Mutational analysis of a minibinder against a bacterial DUF3718 protein

A leucine on a short strand marks the site studied here, on a bacterial DUF3718 domain-containing protein. Beside that strand lies a helix bearing alanines and aspartates. The binder has 63 residues and presents a helix and three strands to this surface. All structures and changes in binding are computed, and none is measured.

Target sequence: MRLVPTLLCTAALSAAVVMSPVVEADQQLAASMCDYVAANDRNRLRKVLSDYRLRLRNIYDGVLCNGEPLIRHAFKSNAPDVGEFIVRQLPGSQVVDSGDIAWAESNGFADSPLLAALKDRAGSTD

Starting binder sequence: DPEFAEIVALALAYAERHGITQQLVAMRFGDYYFIYMRGANGSARRFRFKKSRAKELKELLAQ

Predicted structure:
């Protein structure tokens, strides 16, 4: 005769938090890419691009870090791992057209493994 | 893109005038321009404008 009301935790199961608006995501993208390059953090750069469903070849010309393209930022930051990741995402013709090889040679990066990666990528435009 | 190049130049000058010079990020993505600046003391400025409002962004960055 006594019904013991079992308190159901179903309310906790239905309390899914809705993700924040896109403004915070845009801020994280804009602030993060240059920091990840400077930190030589290939994995976080790859993740943020994947989260936004971005391809570097499509946005490379539209991202500047202290006025410099991402590859030049990688050279200045001594960040060859993330730099090589970026290079592999670009068509060889975009590398040739960027002037990044001549820039690197003129700016003291002739011995960088990143320059070797750029030259290899540029040579694959056949 | 001459409009983006002008915005970047204005943003660099803005950062210099306001002492927010540790990092400047400029991005064009979709219908937007993004400018983010960070100073050594943790100060930061953020601008997010539709490309259709580029004149307003340039006016703000000229201050």
């Amino acid at each position: 005769m006594r019904l013991v009301p079992t308190l159901l935790c179903t309310a906790a199961l239905s309390a899914a938090v809705v993700m924040s608006p896109v403004v915070e995501a845009d801020q994280q993208l804009a602030a993060s890419m240059c920091d990840y390059v400077a930190a030589n953090d290939r994995n976080r750069l790859r993740k943020v691009l994947s989260d936004y469903r971005l391809r570097l070849r499509n946005i490379y010309d539209g991202v500047l870090c202290n006025g410099e393209p991402l590859i030049r930022h990688a050279f200045k930051s001594n960040a060859p791992d993330v730099g090589e990741f970026i290079v592999r995402q670009l068509p060889g013709s975009q590398v040739v057209d960027s002037g990044d090889i001549a820039w690197a040679e003129s700016n003291g990066f002739a011995d960088s493994p990143l320059l070797a990666a750029l030259k290899d990528r540029a040579g694959s435009t056949d | 893109d001459p409009e983006f190049a002008e915005i970047v130049a204005l943003a660099l000058a803005y950062a210099e005038r306001h002492g927010i010079t540790q990092q400047l990020v400029a991005m064009r993505f979709g219908d937007y321009y993004f400018i983010y600046m960070r100073g050594a003391n943790g100060s930061a400025r953020r601008f997010r404008f539709k490309k259709s409002r580029a004149k307003e962004l340039k006016e703000l960055l000229a201050q």

The binder's first strand pairs with the target's through backbone hydrogen bonds to G62, L64 and N66. Its helix covers target L64, and its sheet faces the target helix around D26 to D35. Each design is built on the baseline, the best sequence so far, and compared with it. All mutations are in the binder.

Design 1. F4→L + V8→T + M27→Y. Helix residues F4 and V8 cover target L64, with F4 also meeting G62, while M27 on the first strand rests against target L29 and V63. The combination is predicted to be strongly deleterious. The helix keeps its partners, but Y27 leaves target L29 and hydrogen-bonds to the backbone of target D26 and Q27. Binder R48 loses its salt bridge to D26, and binder F29 loses target L54. The new polar bonds may not repay the lost packing, though no single mutation can be blamed.

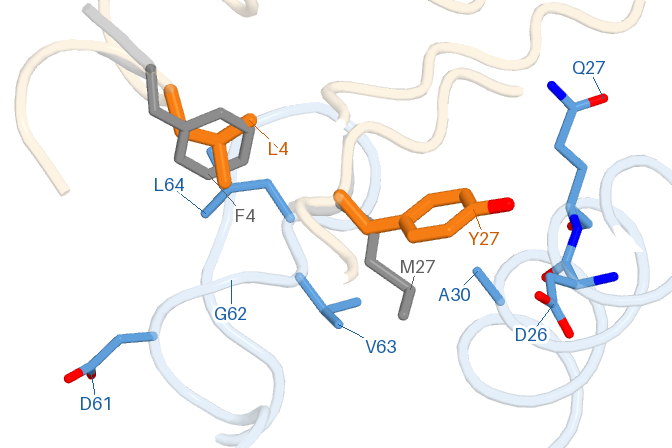
M27→Y and F4→L near target D26, Q27, G62, V63 and L64, with old side chains gray, new ones orange and target residues blue. Throughout, dashed lines are the polar contacts of just the one model drawn; the text goes by what most predictions agree on, which may be fewer bonds.

Design 2. V8→L lengthens a helix side chain that touches target L64. The modelled interaction gets weaker. The leucine keeps L64 and reaches target G67 as well, so lost contact is not the explanation. A compact valine may simply fit this space better.

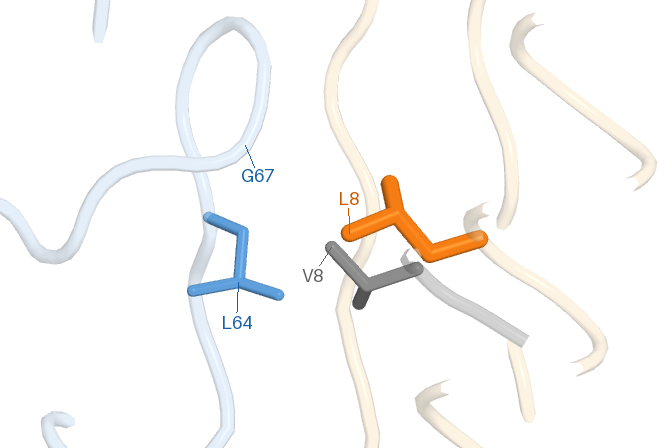
V8→L beside target L64 and G67.

Design 3. Q23→H + Y36→H. On the first strand, Q23 hydrogen-bonds to target D35, and on the second, Y36 lies over target A31. This design is a poorer predicted binder. H36 still meets A31, but H23 only grazes target C34, D35 and N66. The missing hydrogen bond is a plausible cause, although the smaller ring at position 36 may contribute.

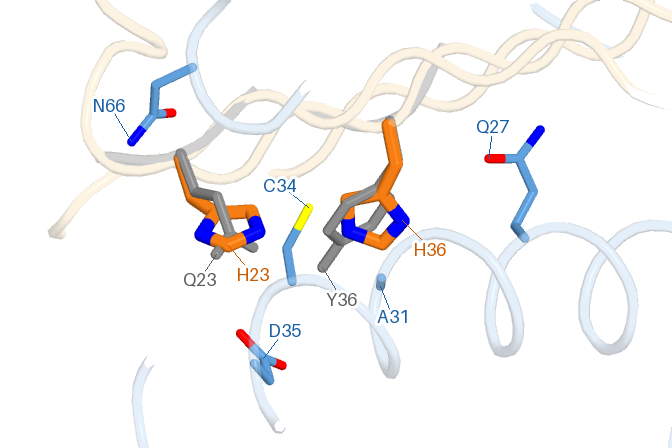
Q23→H and Y36→H near target A31, C34, D35 and N66, with the old binder superposed on the new pose.

Design 4. Q23→F alone replaces the amide that bonds to target D35. The mutation is predicted to be very harmful. The ring settles against target C34 but has no donor to offer the carboxylate. Together with design 3, this suggests that position 23 needs a well-placed hydrogen bond more than added nonpolar surface.

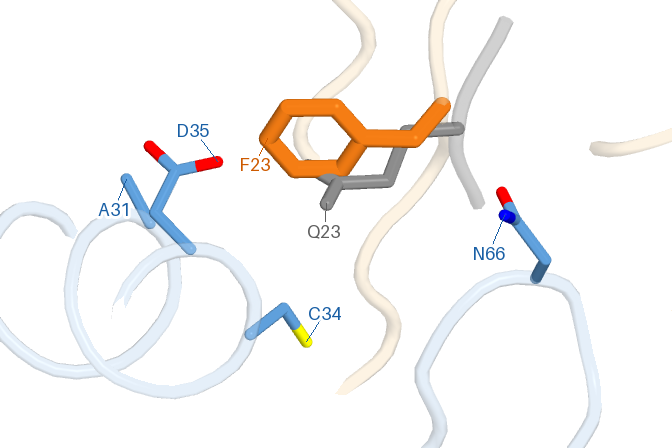
Q23→F near target A31, C34, D35 and N66.

Design 5. Q22→H + M27→F. Both are on the first strand, where Q22 only brushes target N66 and M27 contacts target L29 and V63. The modelled interaction becomes much weaker. H22 remains peripheral, and F27 keeps both partners while adding target A30, so the contacts do not explain the decline. As with tyrosine in design 1, a rigid ring may fit less well than flexible methionine, but neither ring is tested alone.

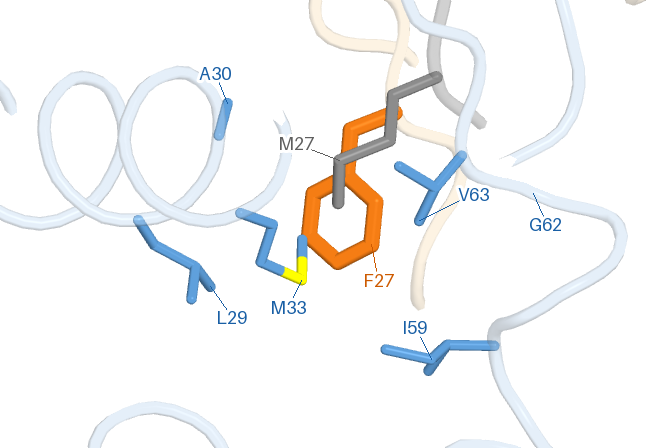
M27→F among target L29, A30, I59 and V63.

Design 6. Q22→S + L24→F + R48→L. Q22 lies at the fringe of target N66, the backbone of L24 hydrogen-bonds to that same residue, and R48 on the third strand forms a salt bridge with target D26. The result is a far poorer predicted binder. No reliable binding arrangement emerges, so new contacts cannot be assigned. Bulk at the end of the paired strand and removal of a positive charge are both possible causes.

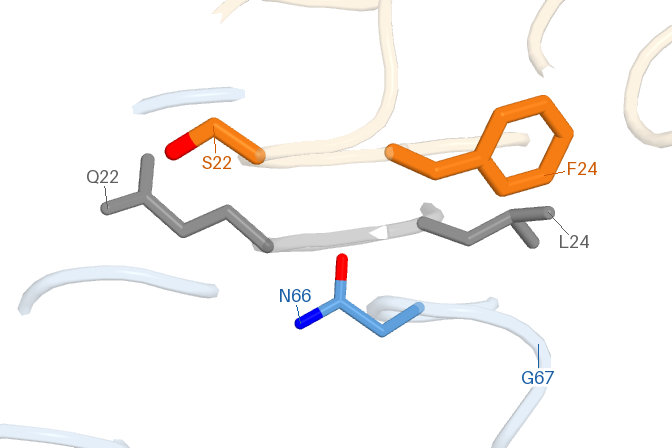
L24→F and Q22→S near target N66 and G67.

Design 7. F29→E + Y36→E + R38→L. F29 contacts target L54 and I59, Y36 covers target A31, and R38 pairs with target D35. These mutations are predicted to be highly deleterious. E29 sits close to the like charge of target D26, E36 makes only glancing contact, and L38 has no stable partner. The binder's R48 salt bridge also disappears. Adding acids and removing a base probably makes the sheet a poor match for this acidic helix.

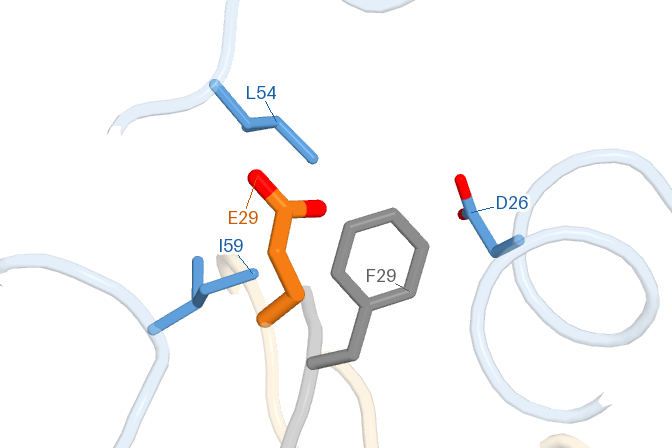
F29→E near target D26, L54 and I59.

Design 8. Q23→F + V25→I + R28→Q. Along the first strand, Q23 bonds to target D35, V25 sits against target A30 and C34, and R28 meets target G62 through packing and a backbone hydrogen bond. Predicted binding is much poorer, and the binder cannot be placed with confidence. Q23→F is very unfavorable by itself in design 4, so little can be concluded about the other two mutations.

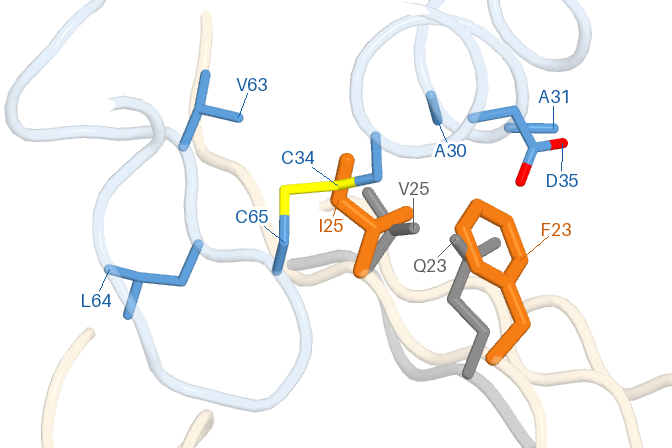
V25→I and Q23→F near target A30, A31, C34 and D35, with the variant superposed on the earlier design's pose.

Design 9. L24→V shortens a first-strand residue whose backbone hydrogen-bonds to target N66. The mutation is predicted to be beneficial, and this design becomes the baseline. The backbone bonding persists and binder L12, on the helix, now touches N66, although the R48 salt bridge to target D26 is lost. Beta-branched valine favors strand geometry, and its smaller size may let the helix settle closer to the target.

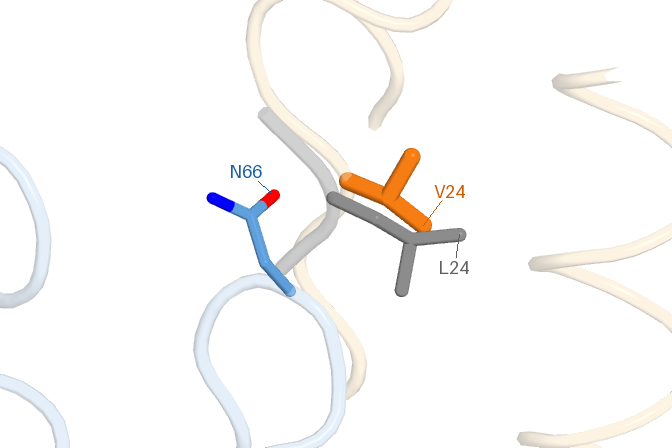
L24→V beside target N66.

Design 10. V8→R + V24→L + F34→Y. V8 touches target L64, V24 pairs with target N66, and F34 on the second strand lies against target D26. The modelled interaction is far weaker, with no dependable placement of the binder. Restoring L24 reverses the preceding gain, and a long, charged arginine seems ill suited to covering L64. The tyrosine's effect cannot be separated from these.

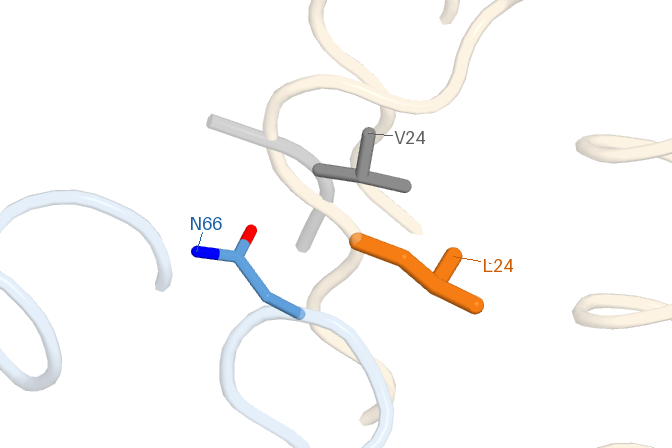
V24→L beside target N66.

Design 11. L12→N makes polar the helix residue that touches target N66 in the baseline. The substitution is predicted to be severely harmful. N12 holds no lasting contact with the target, even though two asparagines could in principle hydrogen-bond. Leucine probably supplies useful nonpolar cover here, and it also favors a helix more than asparagine does.

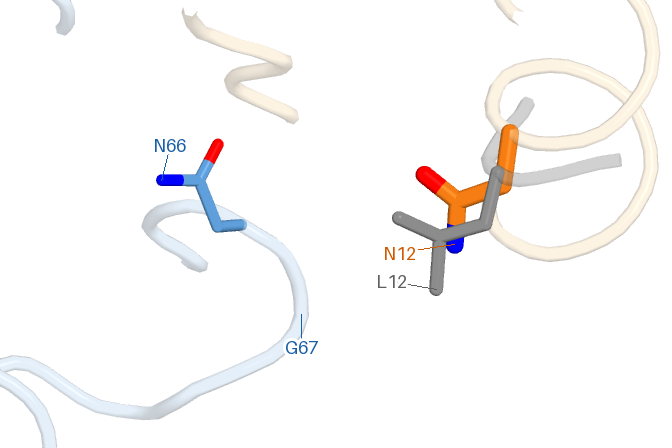
L12→N near target N66 and G67.

Design 12. Q23→F + V25→F + R28→E. The original residues meet target D35, the A30 and C34 patch, and G62, respectively. This is a much poorer predicted binder. F23 again trades the D35 bond for contact with C34, F25 extends to target V63, and E28 keeps only the backbone bond to G62. Binder M27 loses its baseline contact with target A30. The ring at position 25 may crowd its neighbor, but Q23→F could account for the outcome by itself.

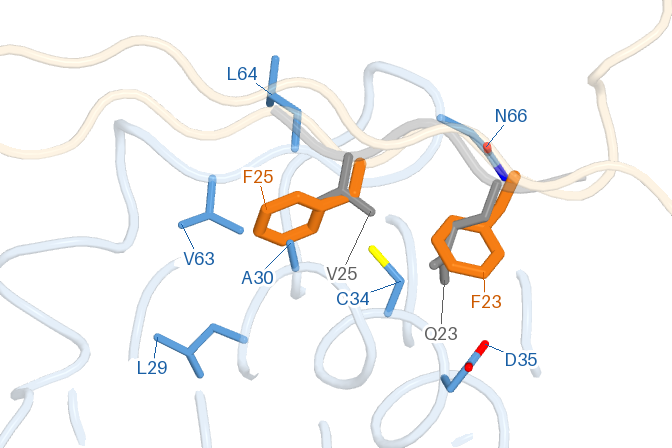
V25→F and Q23→F near target A30, C34, D35 and V63.

Design 13. A26→F + M27→Q + R28→L. A26 and R28 pair with the backbone of target L64 and G62, while M27 between them contacts target L29, A30 and V63. The set is predicted to be strongly deleterious. The strand pairing survives and F26 adds packing with target L64 and G67, but the binder's Q27 retains only A30 and L28 no longer leans against G62. Binder L12 and F29 lose target N66 and I59, respectively. A polar amide in a hydrophobic recess and a bulky ring beside the binder helix are both plausible liabilities.

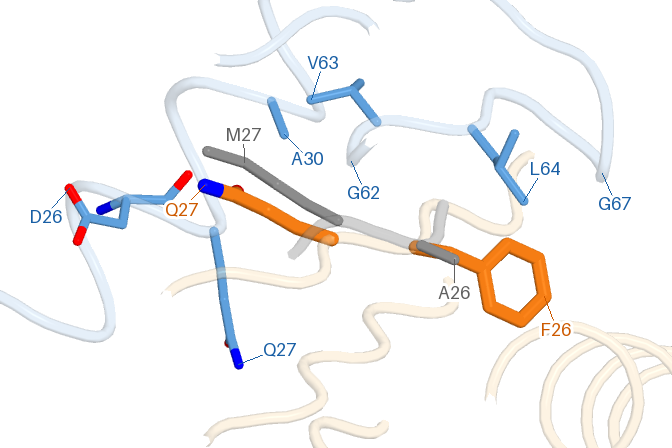
M27→Q and A26→F near target A30, V63, L64 and G67.

Design 14. F34→Y + R46→L. F34 rests against target D26, and R46 on the third strand lies along target Q27, without the hydrogen bond it makes in the starting design. The modelled interaction gets stronger, and both mutations enter the baseline. The binder repositions, Y34 hydrogen-bonds to D26, and L46 maintains contact with Q27. Binder R48 regains its salt bridge, while binder F29 and Y36 gain target D26 and A30, respectively. The hydroxyl or the more compact leucine could be responsible. Either way, F34→Y now seems an unlikely sole cause of the decline in design 10.

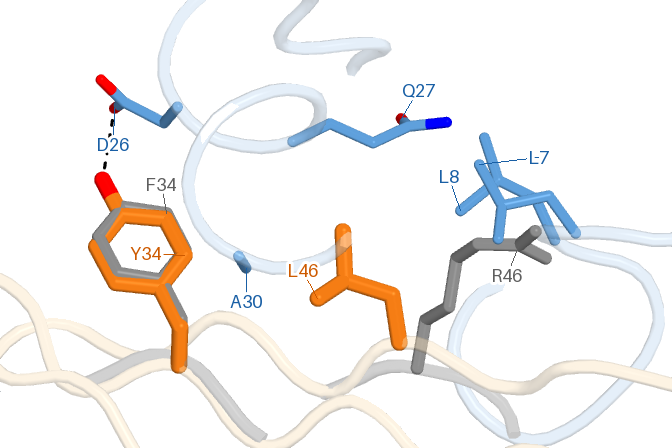
R46→L and F34→Y near target D26, Q27 and A30, with the old binder superposed on the new pose.

Design 15. A44→V enlarges a third-strand residue that has no persistent contact with the target. The mutation is predicted to be neutral and is not carried forward. Valine does not engage the target either, consistent with a position outside the interface.

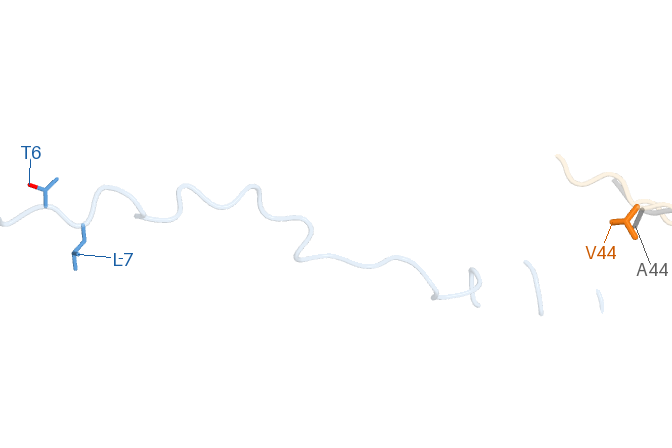
A44→V with target T6 and L7.

Design 16. D1→S + V25→A + F29→H. The terminal D1 has no regular target partner, V25 sits against target A30 and C34, and F29 touches target D26, L29, L54 and I59. The combination is predicted to be helpful and becomes the baseline. The binder moves again, bringing A25 against target A31 as well and binder M27 against I59, while Y34 gains target Q27. S1 stays free, H29 only skims L54 and I59, and the binder's R48 salt bridge and Y36 contact with A30 are lost. Alanine may let the sheet approach the target helix more closely, but the three mutations are not tested separately.

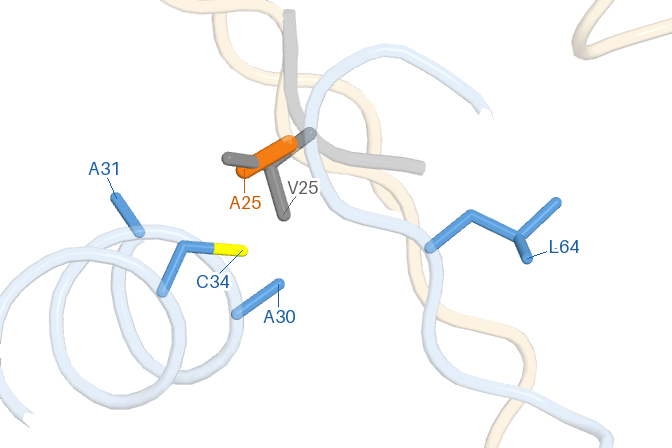
V25→A near target A30, A31, C34 and L64.

Design 16 is the best overall and a far better predicted binder than the start, with a confidently modelled interface. It carries D1→S + L24→V + V25→A + F29→H + F34→Y + R46→L.

Final binder sequence: SPEFAEIVALALAYAERHGITQQVAAMRHGDYYYIYMRGANGSARLFRFKKSRAKELKELLAQ

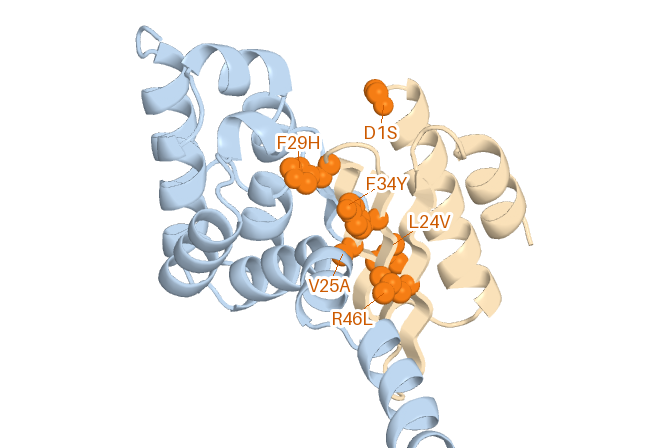
The final complex, with the target pale blue, the binder pale orange and side chains that differ from the start as orange spheres.

The predictions favor a binder whose strand pairs with target G62, L64 and N66 through the backbone of positions 28, 26 and 24. Compact side chains suit this strand: valine at 24 and, on less direct evidence, alanine at 25 and 26. A flexible, hydrophobic M27 fills the recess formed by target L29, A30, I59 and V63. On the binder helix, F4 and V8 cover target L64, and a nonpolar L12 meets N66.

Along the target helix, the predictions favor polar partners for D35, namely the binder's Q23 amide and R38 positive charge. Binder Y34, L46 and R48 lie against target Q27, and Y36 covers target Q28 and A31. The salt bridge to target D26 appears dispensable, since two improved designs lack it. The clearest mutations to avoid are phenylalanine at 23, asparagine at 12 and leucine at 8. Combined mutations also argue against bulky rings at 24 to 27 and acidic side chains facing the target helix.